# Designing a minibinder for a bacterial EndoU nuclease domain

The target is a bacterial EndoU nuclease domain-containing protein from *Cellulosilyticum lentocellum*.

Target sequence: MPHSPYEFLDDTVEHIFNGKVEKIGAPNQYVTGWHYQAEFNPQGNKITKLVEGPDEYGTIIAEVEIQGIPKKQPSTFFSSQYTTEEVVDMIMQAHMNKARVPGTRNCFRGVADNGMCIEMFLAGDGTNIADVITAYPIHTSTLK

Starting binder sequence: PPRLPELDEDQKREIDRIIREEATSPEVMEEVKKAKEQSRNIDQFINALEERAERLGSEALLVIAERLDELVKLMAKLY

This is the structural model for those sequences.
């Protein structure tokens, strides 16, 4: 059965909630993603340095290791105060009102019902939920 | 404002390889150079290539833009 355009790809869900090891050309191997502060982390992911403390939505920015490997970019995290289902709903809400970030090809920002700004990268023309590659909240300090 | 991560050396080499493979005429290479001069980042570079491809009817410029766009979408996973 073809994947529904109204559902996130499994790969995207894994990327956002758990992070992944990715290959982007040989010999490059990177760890990527992980944007949700889960209570339990069986992969051994860890926050190694807090960059920005919680904002009004509980969002933090932190340097991380994913599966024991340092990620090159800090991660911005959805707080564990939200369930994974709530996070999915917030991303879908932001996608409905998204606007492209000027000067970018595939970076978009939208706003969830609670006011959280969510940034996302979209494949294709970006009209479908299945087009979402990654999504994470924008820490309020970076919106000034 | 949000941006893709800065290009590392492997990514720069891949971009250069794509350009060398597709810009086989001096005319196409000159247009690639003009697009690069207009651009402050890879997204702007791809946009410039697409605009020039459309204006000039250049298949080579369009193919370059398409291949670089695929690379940029893979790079989006670095976030």
């Amino acid at each position: 059965m073809p994947h529904s355009p109204y559902e996130f790809l499994d790969d995207t869900v894994e990327h956002i909630f758990n992070g992944k090891v990715e290959k982007i050309g040989a010999p490059n191997q990177y760890v990527t993603g992980w944007h949700y502060q889960a209570e339990f982390n069986p992969q051994g992911n860890k926050i190694t340095k807090l960059v920005e403390g919680p904002d009004e939505y509980g969002t933090i920015i932190a340097e991380v290791e994913i599966q024991g490997i340092p990620k090159k970019q800090p991660s911005t995290f959805f707080s564990s105060q939200y369930t994974t289902e709530e996070v999915v709903d917030m991303i879908m809400q932001a996608h409905m009102n998204k606007a492209r970030v000027p000067g970018t090809r595939n970076c978009f920002r939208g706003v969830a019902d609670n006011g959280m700004c969510i940034e996302m990268f979209l494949a294709g023309d970006g009209t479908n939920i299945a087009d979402v590659i990654t999504a994470y909240p924008i820490h309020t300090s970076t919106l000034k | 404002p949000p941006r893709l991560p800065e290009l590392d050396e492997d990514q720069k080499r891949e971009i250069d390889r794509i350009i060398r493979e597709e810009a086989t005429s001096p005319e196409v290479m000159e247009e690639v150079k003009k697009a690069k001069e207009q651009s402050r980042n890879i997204d702007q570079f791809i946009n410039a290539l697409e605009e020039r491809a459309e204006r000039l009817g250049s298949e080579a410029l369009l193919v370059i833009a398409e291949r670089l766009d695929e690379l940029v979408k893979l790079m989006a996973k670095l976030y």

Nothing here was tested at the bench: every structure and every effect on binding is a model's prediction.

## Round 1: N47→D

Each substitution is made in the template, the best binder so far. Its N47, in helix 3, hydrogen-bonds to target R105. Would N47→D disrupt binding?

Prediction: No, binding looks undisturbed.

D47 forms a salt bridge with R105, while binder D43 loses its hydrogen bond to that arginine's backbone. Binder E50 and D69 already pair with R105, so another acid may add little. The template keeps N47.

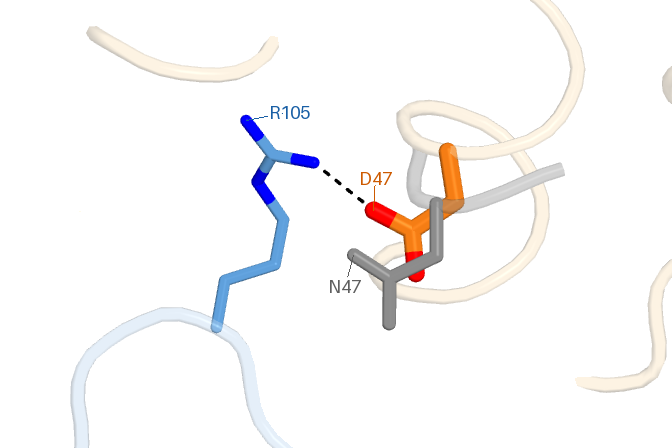
N47→D beside target R105, with the old side chain gray, the new one orange and the target's residues blue. In every panel, a dashed line is a polar contact in that particular model; the text follows the consensus of the predictions, so the two can differ.

## Round 2: Q11→V

Binder Q11, in helix 1, only grazes target Y30. Is Q11→V worth making?

Prediction: Not for binding; no real change is expected.

Valine brushes target I24 instead. A nonpolar group suits that neighbour, but this short one may bury too little surface to matter. Q11 stays.

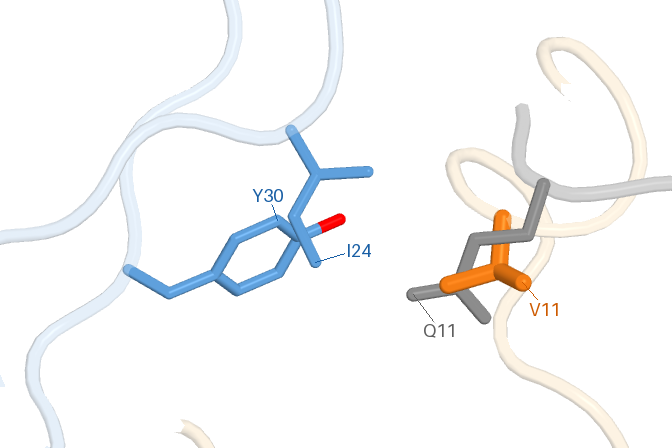
Q11→V with target I24 and Y30.

## Round 3: D69→L

Binder D69, in helix 4, forms a salt bridge with target R105. Does D69→L make this a better binder?

Prediction: No, a worse one.

The model cannot place this variant reliably on the target. Leucine has no charge to offer the arginine, so the missing salt bridge is the likely cause. The template retains D69.

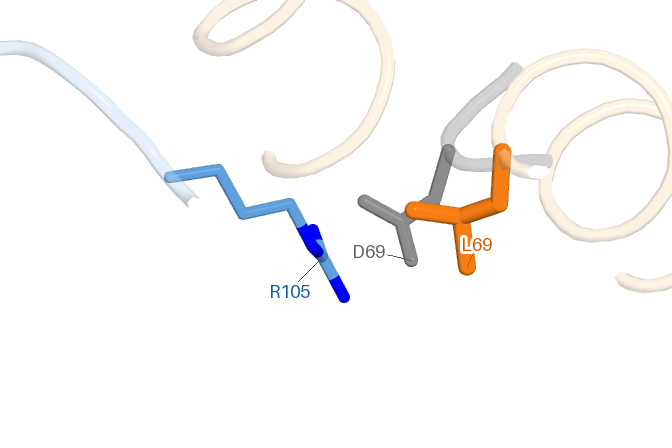
D69→L next to target R105.

## Round 4: N41→E

Binder N41 sits in a loop and has no lasting contact with the target. What does N41→E do to complex formation?

Prediction: Complex formation is disfavoured.

No dependable binding arrangement emerges, and the contacts do not explain why. Asparagine often stabilises turns, so an effect on the binder's own shape is one possibility. N41 is kept.

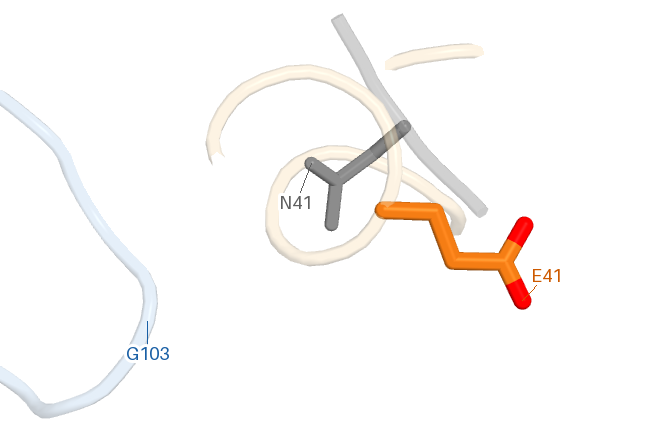
N41→E near target G103.

## Round 5: Y79→R

The binder's last residue, Y79, rests against target F121 and Y136, and its backbone hydrogen-bonds to target H15 and G33. True or false: Y79→R strengthens binding.

Prediction: False; binding is essentially unchanged.

Arginine still lies against F121 and Y136 and adds a hydrogen bond to Y136, while its backbone now bonds to target H35 and K71. Its long chain and flat tip can apparently stand in for the ring. The template is unchanged.

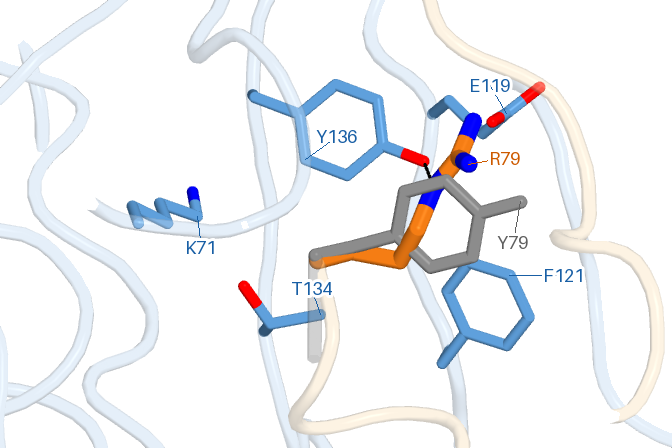
Y79→R among target K71, E119, F121, T134 and Y136.

## Round 6: E50→K and Y79→T

Binder E50, in helix 3, makes a salt bridge with target R105, and binder Y79 lies against target F121 and Y136. Would E50→K together with Y79→T disrupt binding?

Prediction: Yes, binding is weakened.

The binder's position becomes uncertain. Lysine could repel R105, and threonine may be too small to cover the aromatic pair, but their effects cannot be separated. Neither is carried forward.

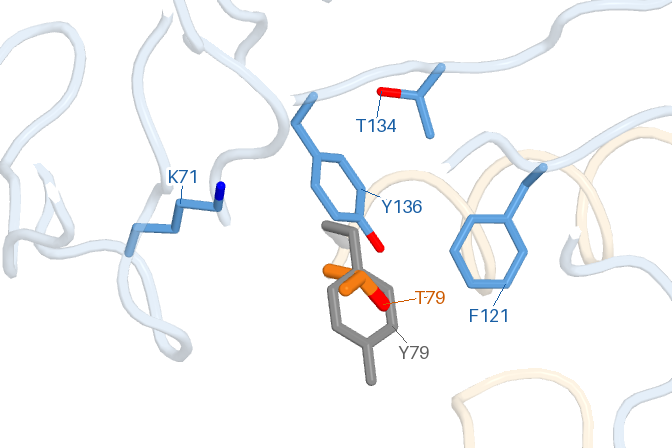
Y79→T with target K71, F121, T134 and Y136.

## Round 7: K77→E

Binder K77, in helix 4, forms a salt bridge with target D11, leans on target I133 and hydrogen-bonds through its backbone to target T32. Is K77→E worth trying?

Prediction: Probably not; binding is expected to fall.

The model settles on no trustworthy complex. Target D11 and E22 make this neighbourhood acidic, so reversing the charge plausibly turns attraction into repulsion. K77 remains.

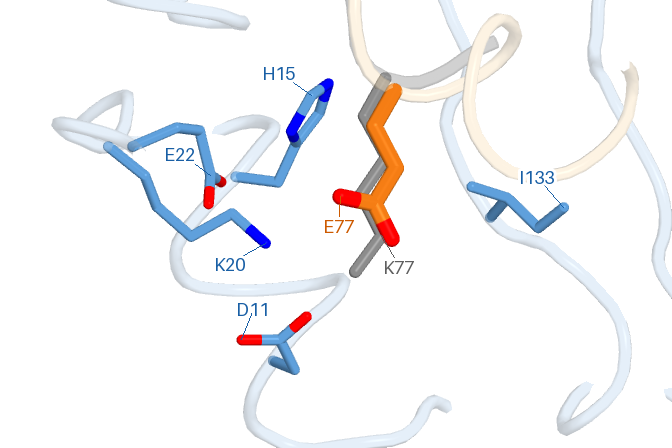
K77→E with target D11, H15, K20, E22 and I133.

## Round 8: Q11→L

Binder Q11 still makes only glancing contact with target Y30. Does Q11→L improve the binder?

Prediction: Yes, it does.

Like valine, leucine lightly touches target I24. Its longer reach, or its greater preference for helices, may make the difference, though the contacts alone do not show it. Binder L4 actually loses contact with target F121, and binder D43 its bond to the backbone of target R105. L11 enters the template.

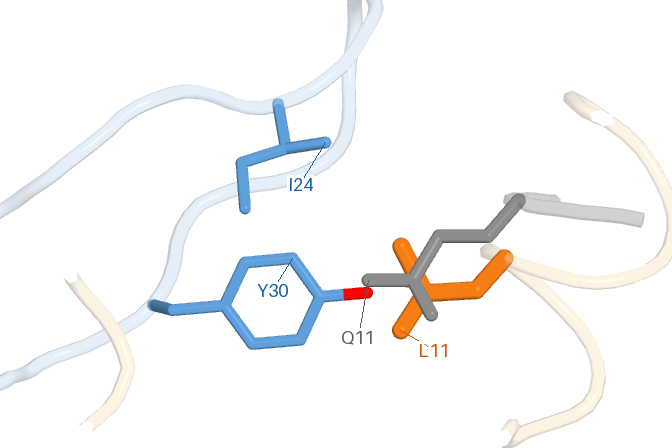
Q11→L with target I24 and Y30.

## Round 9: L78→G

Binder L78, at the end of helix 4, nestles against target I24 and Y30. How does L78→G affect complex formation?

Prediction: The complex becomes less favourable.

The variant cannot be positioned with any certainty. Glycine removes the side chain that covered this hydrophobic patch and tends to loosen helices, and either could hurt. The template keeps L78.

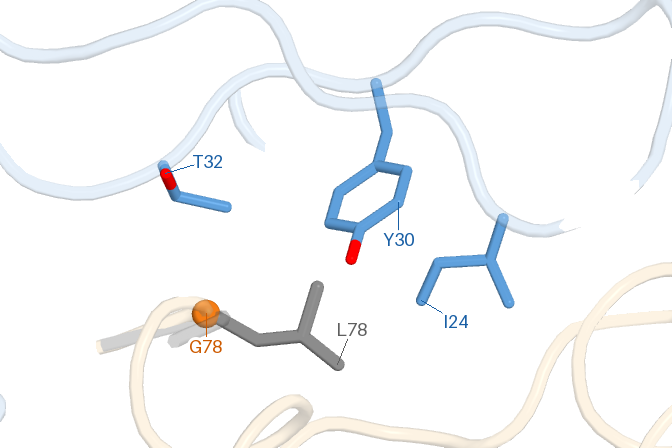
L78→G beside target I24, Y30 and T32.

## Round 10: P2→L and P5→R

In the binder's N-terminal loop, P2 skims target E119 and Y136, and P5 skims target Q73. True or false: P2→L with P5→R strengthens binding.

Prediction: False; binding stays about the same.

Neither new residue holds a steady contact, although binder D43 regains its bond to the backbone of target R105. The prolines' light contacts seem dispensable. Neither substitution is adopted.

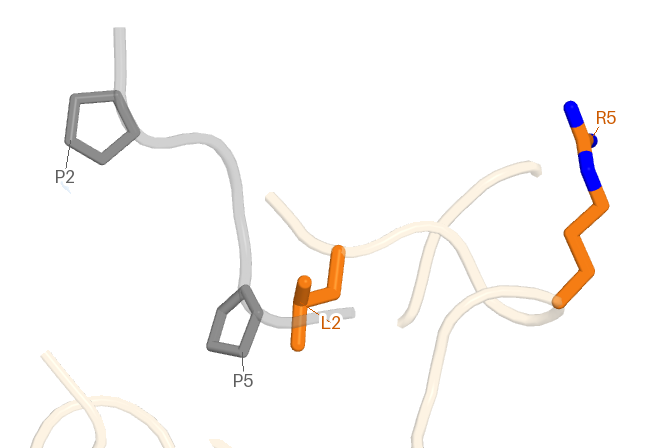
P2→L and P5→R, with the old binder laid onto the new pose and no target residue close enough to draw.

## Round 11: K77→E and Y79→F

In the current template, K77 lies against target E22, with its backbone bonded to target T32. Binder Y79 meets target F121 and Y136 and makes backbone hydrogen bonds to target H15, G33 and H35. Would K77→E with Y79→F disrupt binding?

Prediction: Yes, and severely.

No reliable arrangement is found. K77→E was unfavourable alone in round 7, so it is the natural suspect. Phenylalanine keeps the ring and loses only a hydroxyl, but its share of the damage is unknown. Both are discarded.

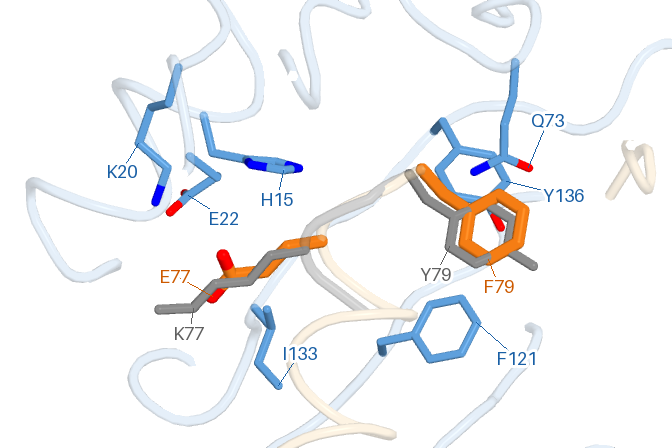
Y79→F and K77→E with target H15, K20, E22, Q73, F121, I133 and Y136.

## Round 12: K73→T and L74→E

In binder helix 4, K73 brushes target N106 and I133, while L74 sits against target I24. Is K73→T with L74→E worth making?

Prediction: Probably, yes; a gain in binding is expected.

T73 keeps the same faint contacts, and E74 lightly touches target K23 and I24. The pair makes the binder more negative near K23, which may help, but no salt bridge appears and neither substitution can be credited alone. Both join the template.

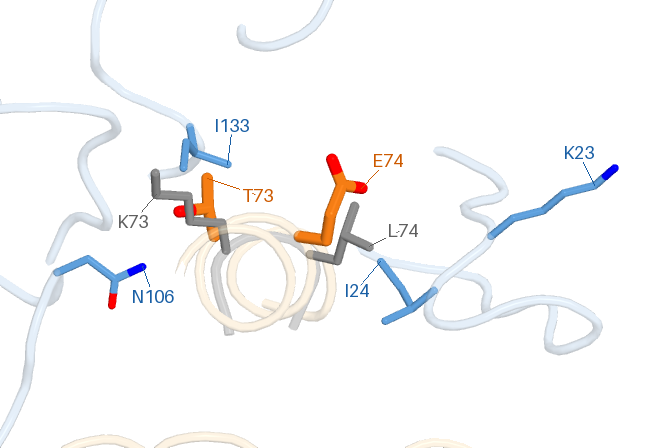
K73→T and L74→E with target K23, I24, N106 and I133.

## Round 13: L11→S and M75→I

Binder L11 now rests against target I24, which M75 in binder helix 4 also grazes. Do L11→S and M75→I together make a better binder?

Prediction: No, a poorer one.

Neither new residue stays in touch with the target, and the binder shifts. Its D10 gains a salt bridge with target K23, but its L78 leaves target I24 and its K77 loses the backbone bond to target T32. Uncovering I24 is a plausible cause, though the blame cannot be divided. The template keeps L11 and M75.

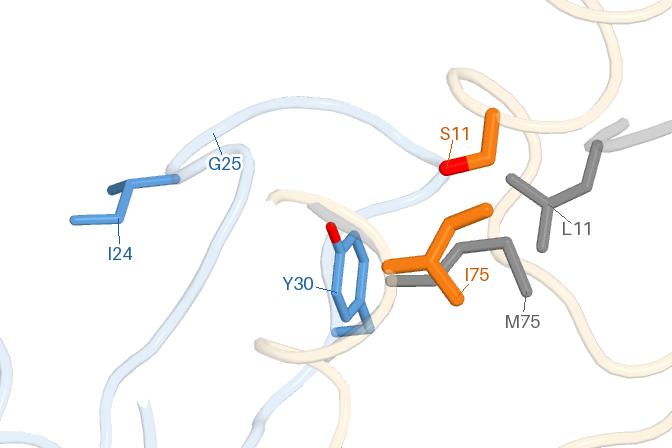
L11→S and M75→I near target I24, G25 and Y30.

## Round 14: K77→Q

Binder K77 lies along target E22 and bonds through its backbone to target T32. What happens to complex formation with K77→Q?

Prediction: It is strongly disfavoured.

Glutamine preserves the backbone bond, but the E22 contact goes, and binder L78 slips off target I24. Since both neutral and acidic replacements fare poorly, lysine's positive charge, and perhaps its long nonpolar stem, seem to matter in themselves. K77 stays.

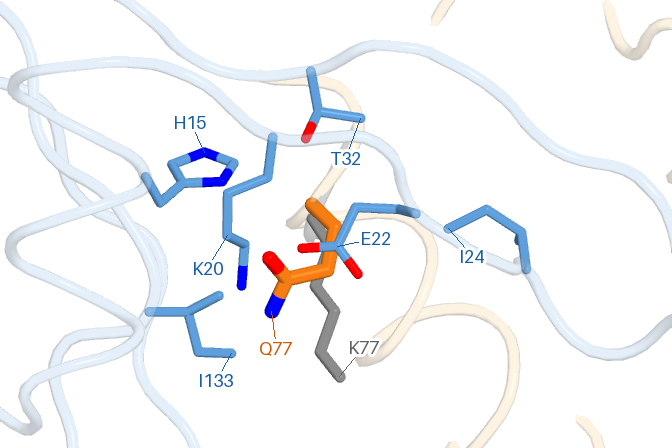
K77→Q with target H15, K20, E22, I24, T32 and I133.

## Round 15: D10→N

Binder D10, in helix 1, sits against target N28 and hydrogen-bonds to it. True or false: D10→N strengthens binding.

Prediction: False; there is no appreciable change.

Asparagine keeps both interactions, and binder L4 picks up a contact with target Q73. A neutral amide partner like N28 probably needs only a hydrogen-bonding group, charged or not. The template retains D10.

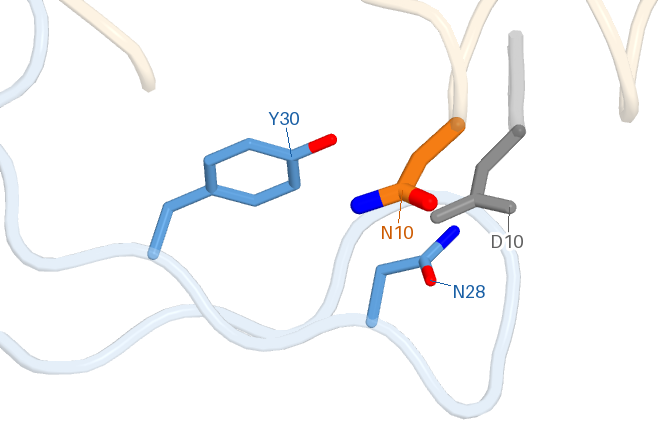
D10→N with target N28 and Y30.

## Round 16: P1→W

The binder's first residue, P1, just reaches target V101. Would P1→W disrupt binding?

Prediction: No, binding appears unaffected.

Tryptophan finds no steady partner. A large ring at a presumably mobile chain end offers little without somewhere to settle. P1 is kept.

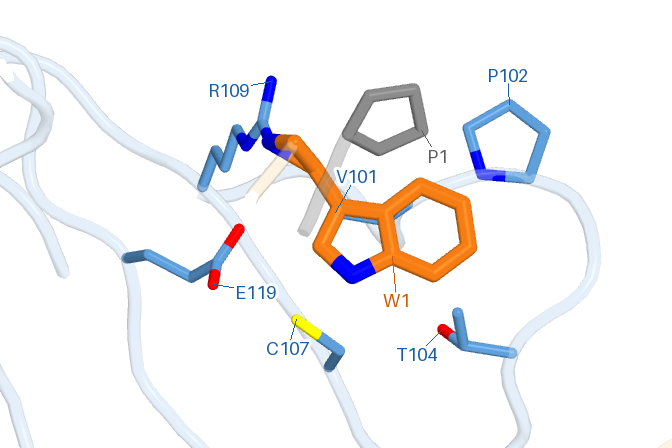
P1→W near target V101, P102, T104, C107, R109 and E119.

## Round 17: V72→L

Binder V72, in helix 4, makes slight contact with target N106. Is V72→L worthwhile?

Prediction: Probably, yes; binding is expected to improve.

Leucine fits against both target R105 and N106. Its extra length likely closes a gap beside the arginine already held by the binder's polar residues, and it also suits a helix better than valine. L72 goes into the template.

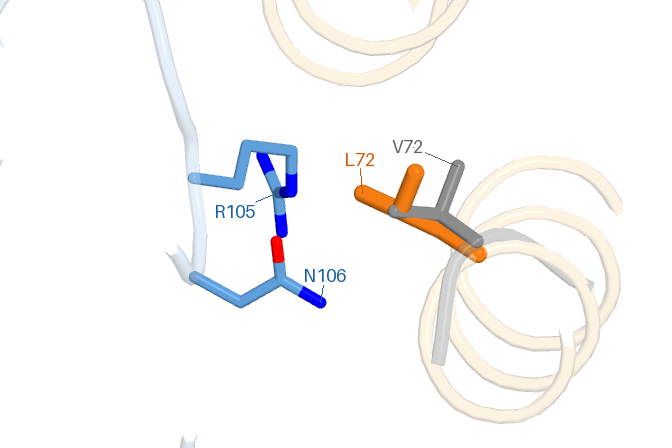
V72→L against target R105 and N106.

## Round 18: P1→M

In this template, P1 grazes target G103 and T104. Does P1→M make a better binder?

Prediction: No, it is hardly different.

Methionine settles against T104, but one exposed contact at the tip of the chain apparently adds little. The template stays as it is.

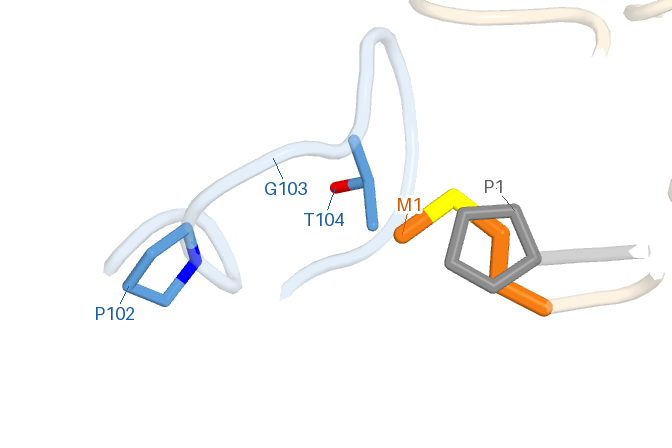
P1→M with target P102, G103 and T104.

## What this target wants from a binder

The best design is the template from round 17, carrying Q11→L, V72→L, K73→T and L74→E. It is predicted to bind far better than the starting design, and its interface is modelled with confidence.

Final binder sequence: PPRLPELDEDLKREIDRIIREEATSPEVMEEVKKAKEQSRNIDQFINALEERAERLGSEALLVIAERLDELLTEMAKLY

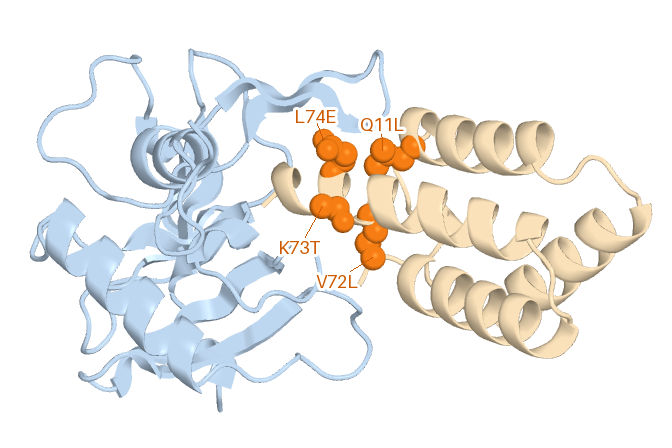
The whole final complex, with the target pale blue, the binder pale orange and the side chains that differ from the start as orange spheres.

Around target R105, the predictions favor a mix of charge and close packing. Binder E50 and D69 supply salt bridges, N47 and D43 hydrogen bonds, and I46 and L72 nonpolar contact. An acid at binder position 69 and leucine at 72 have the most direct support, while an extra acid at 47 brings no gain.

At target I24 and Y30, they favor nonpolar side chains with enough reach: leucine at binder positions 11 and 78. Binder E74 also lies against I24, though its benefit is seen only together with T73. Nearby, binder D8 bonds to target Y30 and K72, and binder position 10 can meet target N28 with either aspartate or asparagine.

At the binder's C-terminus, they favor lysine at 77, beside target E22, and a large residue at 79, tyrosine or arginine, against target F121 and Y136. Backbone hydrogen bonds from both positions help seat this end, and binder A76 fits against target F121 and I133.

The predictions argue against removing the charge from binder D69 or K77, cutting L78 down to glycine, or placing glutamate at 41. They also disfavor E50→K with Y79→T and L11→S with M75→I, each judged only as a pair. The substitutions tried at binder positions 1, 2 and 5 leave predicted binding about where it was.